The binder covers a patch of the target built mostly from loops, with strand residues at one edge. One stretch is small and greasy, rich in alanine and proline. Beside it lie exposed tyrosines, a histidine that can hydrogen-bond, and a charged corner with lysine and glutamate. The target is a surface-adhesin E family protein from Oxalobacteraceae, and the binder is a 65-residue minibinder that meets it mainly with two helices.

Every structure and every outcome below was computed, with binding judged from predicted interface scores; nothing has been measured.

Target sequence: MSTFFRHGAILCLALHALAAHAETAAPQTVDSLYERGQHELTANWRPLGKLHNAAVFVHHDVKKLDKDRVAVWRHYEYPYPEYFEKENAYLSARERVVVDCKTARVGVSDSSFYSGRFASGAIVGENKSVSLDMNVARPDSLEEQIVKSVCISKPRSKPVPKAKPAKAAEEKKAP
Starting binder: MTEEEFDEIYEKNFEDWFKHNKPKVENSTEEELEKFLKHAKLFIKWYENQYEEAKELGVFSPLPR

In silico complex, binder last:
């Protein structure tokens, strides 16, 4: 490959980088960020919904914590800055959401706030919950949608005892 | 995009921010009003920085003559 061809490829890559920077410098809305996030976040993220001030995504990976609880990551994109501790501006955030599937309660165990979009730039703030505060997901909220999507009930039966089950009738109460 | 189109999106974002962040007239303290005004200034400063960055990156279309 001649030196001329490599310089041509470098110039093409530089022009594409400049065009990408110009596009990302344009002002954003919740709608534009919701569309962009479907392509700029990895395929492991799915659109969840829109708030007045944020486009919201949720990670496909659901981590089982124990019998009743799961964790999933939530991502926010803001069309204008939000502020951590008065003046530390951020444009995106990620939260580890803990869901209690038995009670339909949600809480946030971890938060990170990013100066740039799509978790770019510097982390300008972090929180870890010392004591997880969990609240019932409100009807018609994005939290309720998370609960419904990550909390899948399966039928359960009692373990079959090695002796004759005198209590098999309890397993048949529901059907 | 034009400078006018850029400003229209900013103005819409500011109106949304104002609507959801304006203090309630009946119950605002001076501290709440000062915080609101500080954040309004930060919003305007952020807009000015975004405008200058967009100008430097060649986002704006030339106006026809």

In the starting model, M1, F6 and I9 of the binder sat against target P27. N13 hydrogen-bonded to the backbone of target Q28, and D16 and H20 reached target H52. W17, F43 and W46 lay against target Y80, L42 met target Y83, and K38 formed a salt bridge with target E87. L57 and V59 covered the alanine end, at target A22. Each variant below is compared with the running best at that point.

## Variant 1: L57I

This mutation swapped one greasy side chain for another near the end of the binder's second helix, where L57 rested on target H21 and A22. The modelled interface deteriorated badly, and the starting design stayed the running best. The model gave no trustworthy placement for I57, so its contacts can't explain the drop.

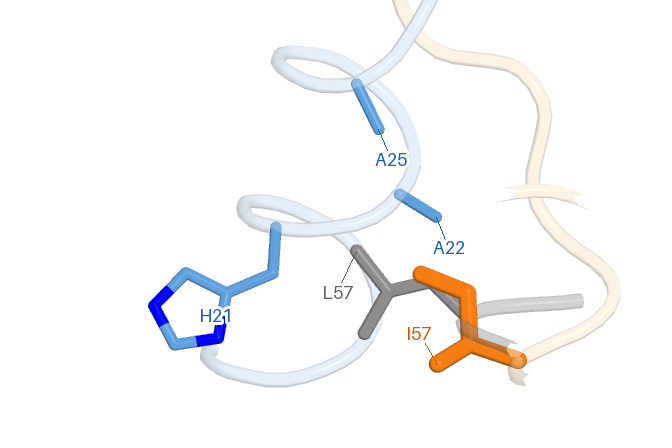
L57I, with the old side chain gray, the new one orange and target residues H21, A22 and A25 blue; the variant is laid onto the earlier design's pose. Only one of the repeated predictions is pictured each time, with dashes for its possible hydrogen bonds; the text follows the consensus of the predictions, so the two can differ.

## Variant 2: D16E

D16, on the first helix, hydrogen-bonded to target H52 and Y80. Glutamate keeps the negative charge on a longer side chain. The modelled interface held level, so the running best didn't change. E16 made only slight contact with H52 and Y80; the lost hydrogen bonds would suggest a penalty, but none appeared. Keeping the charge may have helped.

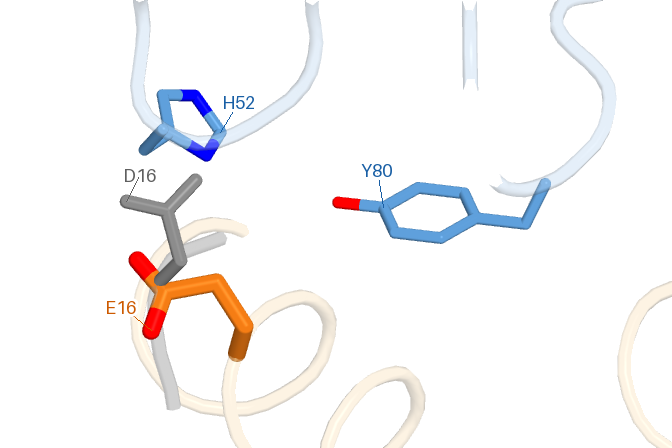
D16E beside target residues H52 and Y80.

## Variant 3: I9S

I9 sat on the first helix against target P27, and the mutation put a small polar serine there. The modelled interface got worse, and I9 was kept. S9 had no reliable modelled position, but serine offers much less greasy surface to a proline, which probably counted against it.

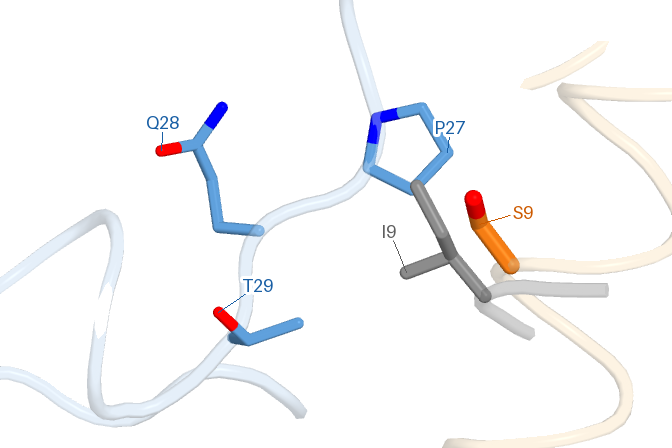
I9S near target residues P27, Q28 and T29.

## Variant 4: N13I

N13 did two jobs: it hydrogen-bonded to the backbone of target Q28 and lay against target Y80. Isoleucine is greasy and of broadly similar size. The modelled interface deteriorated, and the running best stood. I13 wasn't placed dependably, but its side chain can't hydrogen-bond, so losing the link to Q28 is a likely cause.

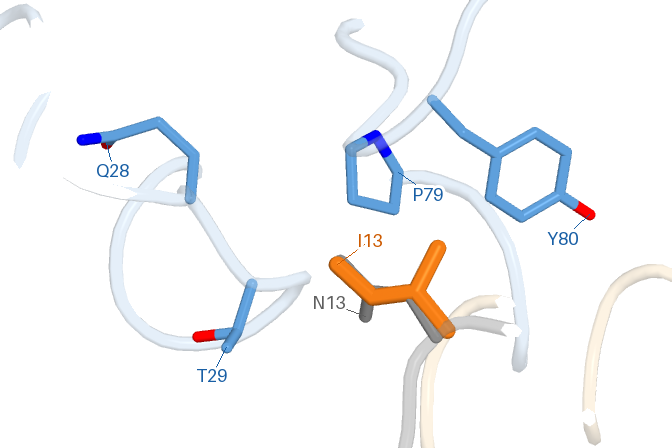
N13I near target residues Q28, T29, P79 and Y80.

## Variant 5: Q50L

Q50, on the second helix, only grazed target A25. This mutation replaced its polar side chain with a greasy one. The modelled interface improved, and Q50L was carried forward. L50 now rested on target A25 and P27, and the binder's I9 picked up target T29. A greasy side chain presumably suits this alanine-proline surface better than a polar one.

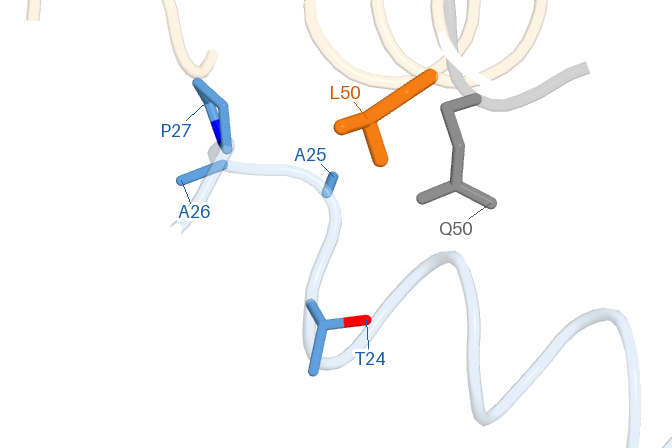
Q50L near target residues T24, A25, A26 and P27.

## Variant 6: F6I/W46V

Two aromatics were replaced together by smaller aliphatic residues. F6 lay against target P27, while W46 covered target Y80, P81 and L91. The modelled interface deteriorated by a large margin, and neither mutation was kept. Neither new side chain had a dependable position. Lost aromatic surface is a plausible reason, but this pair can't show which mutation did the damage.

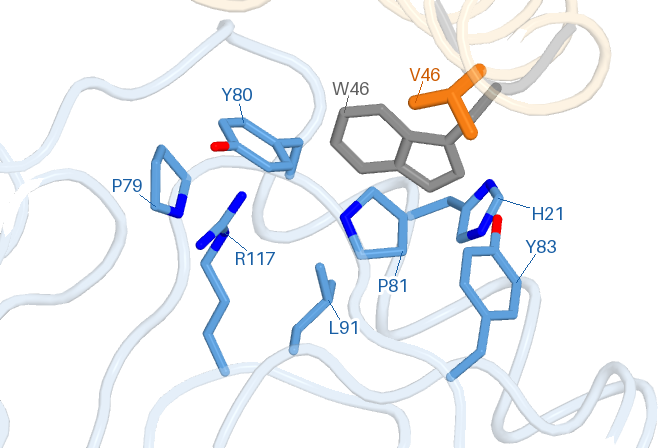
W46V, laid onto the earlier design's pose, near target residues including Y80, P81, L91 and R117.

## Variant 7: L50G

This mutation removed the whole side chain of L50, which was resting on target A25 and P27. The modelled interface worsened, and L50 stayed. G50 kept only a slight touch on A25, the pose shifted, and the binder's L57 lost target A22. With no side chain, glycine probably left the greasy patch poorly covered.

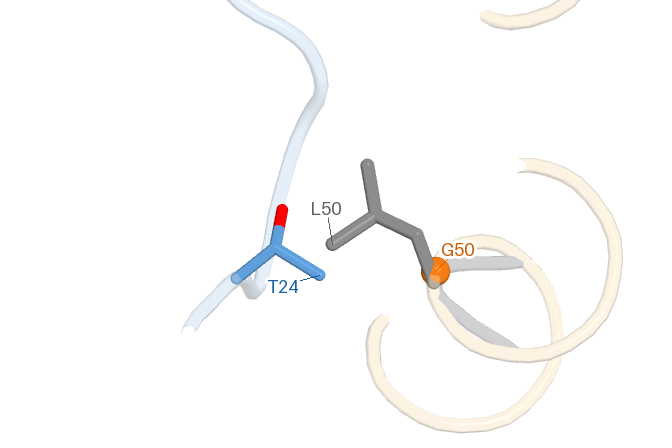
L50G near target residue T24, with the old binder laid onto the new pose.

## Variant 8: D16Y

Back at position 16, D16 was hydrogen-bonding to target H52 and Y80 and also resting on H52. Tyrosine is bulkier and carries no charge. The modelled interface deteriorated, so D16 remained. Y16 made only glancing contact with the same two residues. As the glutamate at this position had held level, the missing negative charge is a reasonable suspect, though tyrosine's bulk may matter too.

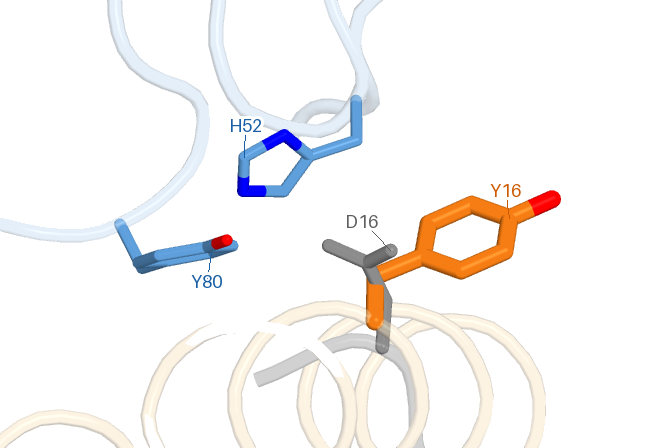
D16Y beside target residues H52 and Y80.

## Variant 9: I9L

I9 now touched both target P27 and T29, and leucine is an equally greasy residue with a different shape. The modelled interface got worse, and I9 was retained. L9 kept P27 but lost T29. Elsewhere M1 gained target A26, while K38 lost its salt bridge with target E87 and L57 lost A22. Since greasiness barely changed, side-chain shape probably matters here.

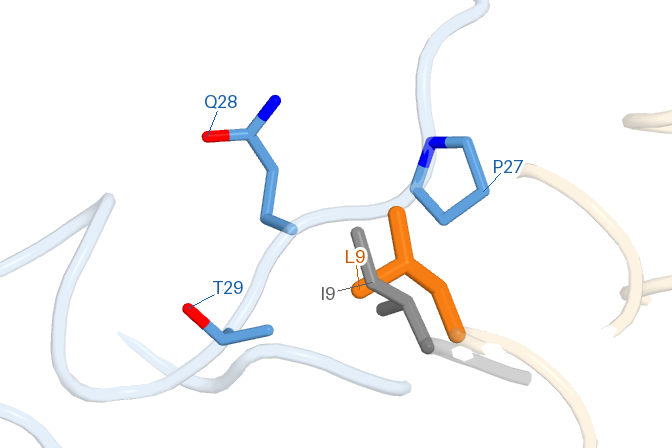
I9L near target residues P27, Q28 and T29.

## Variant 10: L50R/A54T/L57I

Three second-helix mutations came together. L50 rested on target A25 and P27, A54 brushed A25, and L57 sat against A22. The modelled interface deteriorated severely, and the running best was unchanged. None of the three new side chains was placed with confidence. A charged arginine on a greasy patch looks unfavorable, but L57I had also done very badly alone, so the blame can't be divided.

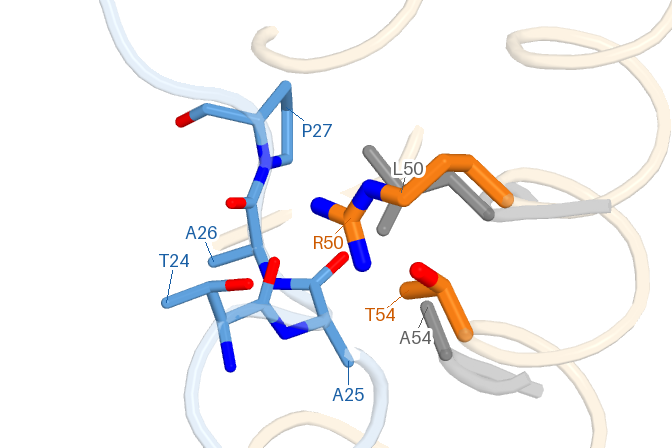
L50R and A54T, laid onto the earlier design's pose, near target residues T24, A25, A26 and P27.

## Variant 11: K35W/V59L

K35, on the second helix, had no lasting contact with the target, and V59, in the loop after that helix, only brushed target A25. The modelled interface improved, and both mutations were carried forward. W35 still made no lasting contact, whereas L59 covered target A22 and A25. The pose shifted too: H39 reached target Y83, and L57 lost A22. Leucine's larger greasy side chain may have helped, but the pair wasn't separated.

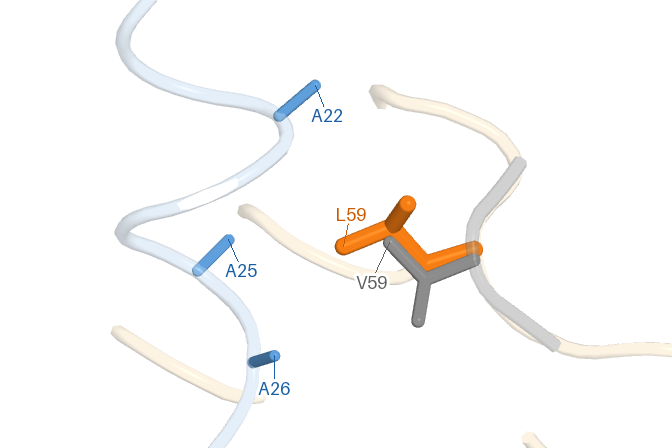
V59L near target residues A22, A25 and A26.

## Variant 12: W17L

W17, on the first helix, lay against target Y80. Leucine is greasy too, but smaller and not aromatic. The modelled interface collapsed to a far worse result, and W17 was kept. L17 had no reliable placement, so the contacts say little; the lost aromatic surface opposite a tyrosine is the likeliest cause.

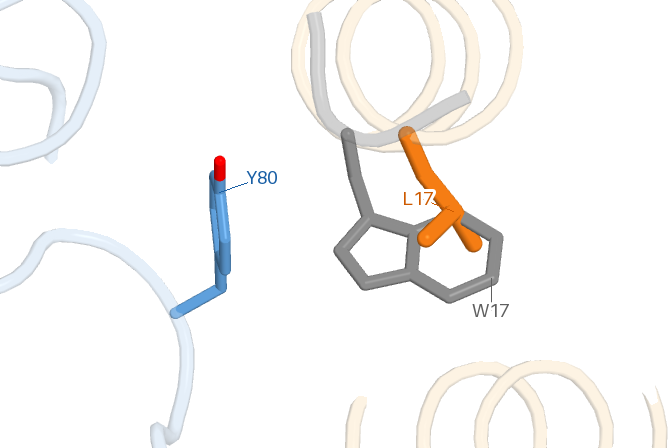
W17L, laid onto the earlier design's pose, beside target residue Y80.

## Variant 13: L50Q

This mutation restored the original glutamine at position 50, now in a changed background, where L50 rested on target A25 and P27. The modelled interface deteriorated, and L50 stayed. Q50 merely skimmed A25, the pose moved, and I9 lost target T29 while E53 and L59 both lost A25. Once more, a polar side chain seemed a poor match for this greasy surface.

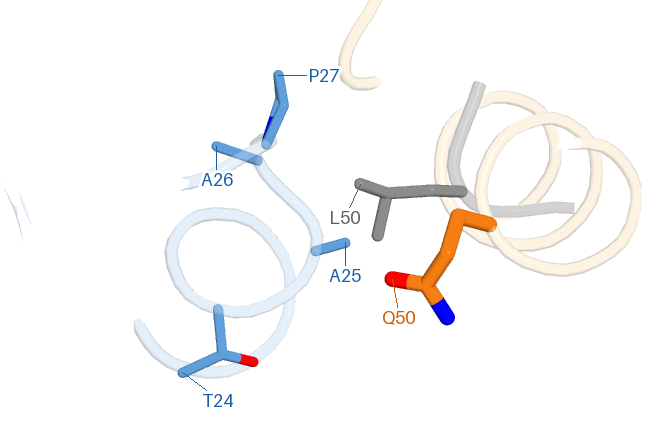
L50Q near target residues T24, A25, A26 and P27.

## Variant 14: K12A/W46Y/E56R

Only one of these three positions had firm contacts beforehand: W46, against target P81 and L91. K12 and E56 had none that lasted. The modelled interface improved, and all three mutations were carried forward. Y46 kept P81, gave up L91 and hydrogen-bonded to target R117, while R56 lightly touched target H21 and A12 touched nothing steadily. The new hydrogen bond is a plausible contributor, but the three were never tested apart.

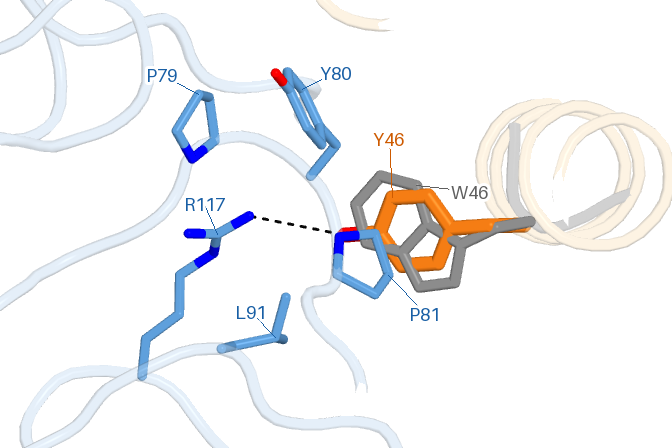
W46Y near target residues P79, Y80, P81, L91 and R117.

## Variant 15: T29S

The binder's own T29, in the loop between the helices, had no lasting contact with the target. Serine is a slightly smaller residue with the same hydroxyl group. The modelled interface was essentially unchanged, and T29 stayed. S29 made no steady contact either. H20 gained a hydrogen bond to target H52, yet without any overall benefit, which the contacts don't explain.

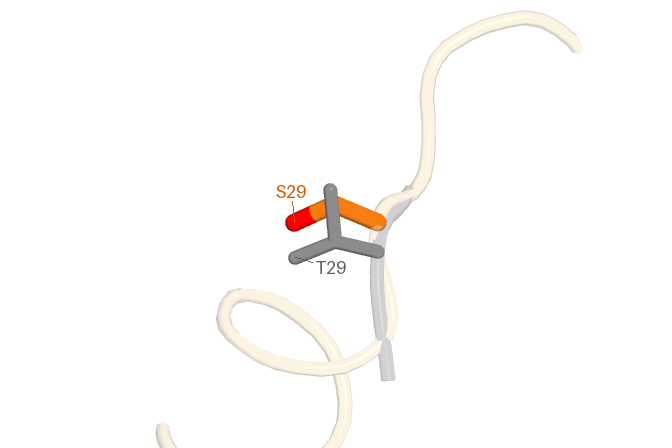
T29S in the binder, with no target residue close enough to be drawn.

## Variant 16: L57Q

L57 was again resting on target H21 and A22, and this mutation made the position polar. The modelled interface improved, and L57Q was carried forward. Q57 hydrogen-bonded to the backbone of target E23 and A25 and lay against T24 and A25. Nearby, A54 gained A25, and L59 exchanged A22 for A26. Glutamine's side chain can hydrogen-bond where leucine's can't, which probably helped.

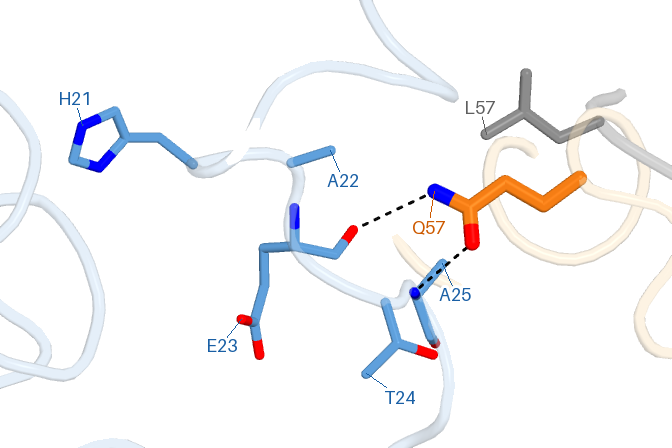
L57Q near target residues H21, A22, E23, T24 and A25.

## Variant 17: F6L

F6, on the first helix, lay against target P27, and leucine replaced its ring with a smaller aliphatic side chain. The modelled interface deteriorated drastically, and F6 was retained. L6 wasn't confidently placed. This time the mutation stood alone, so the loss belongs to position 6, probably because the aromatic ring covers the proline better.

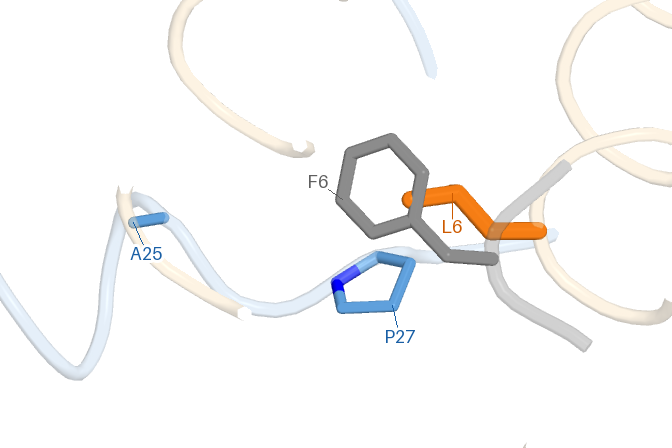
F6L near target residues A25 and P27.

## Where it ended up

The overall best was the L57Q variant, which also carried Q50L, K35W/V59L and K12A/W46Y/E56R. Its modelled interface was far better than the starting design's.

Final binder: MTEEEFDEIYEANFEDWFKHNKPKVENSTEEELEWFLKHAKLFIKYYENLYEEAKRQGLFSPLPR

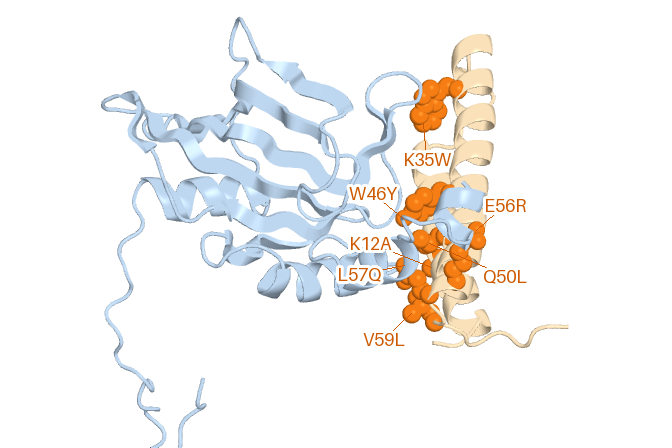
The whole final complex, with the target pale blue, the binder pale orange and the side chains that differ from the start shown as orange spheres.

## What this target wants from a binder

The predictions favor a greasy, well-shaped cover over target A25 and P27. Binder position 50 wants leucine: glycine and glutamine both did worse, and arginine failed in a combination that can't be untangled. Position 6 wants phenylalanine, and position 9 wants isoleucine rather than serine or even leucine. Leucine at 59 looks helpful, but it was only tested alongside K35W.

Around target Y80 and H52, the predictions favor an aromatic tryptophan at 17, asparagine at 13 to hydrogen-bond with the backbone of Q28, and a negative charge at 16, where aspartate and glutamate came out level and tyrosine lost. Tyrosine at 46, able to reach target R117, is promising but unproven on its own.

At position 57, the predictions favor glutamine, which can hydrogen-bond with the target's backbone at E23 and A25. Isoleucine is best avoided there, having done very badly alone in the starting design. More broadly, avoid trimming the aromatics at 6 and 17, putting polar side chains on the alanine-proline patch at 50, or giving up the hydrogen bond from 13.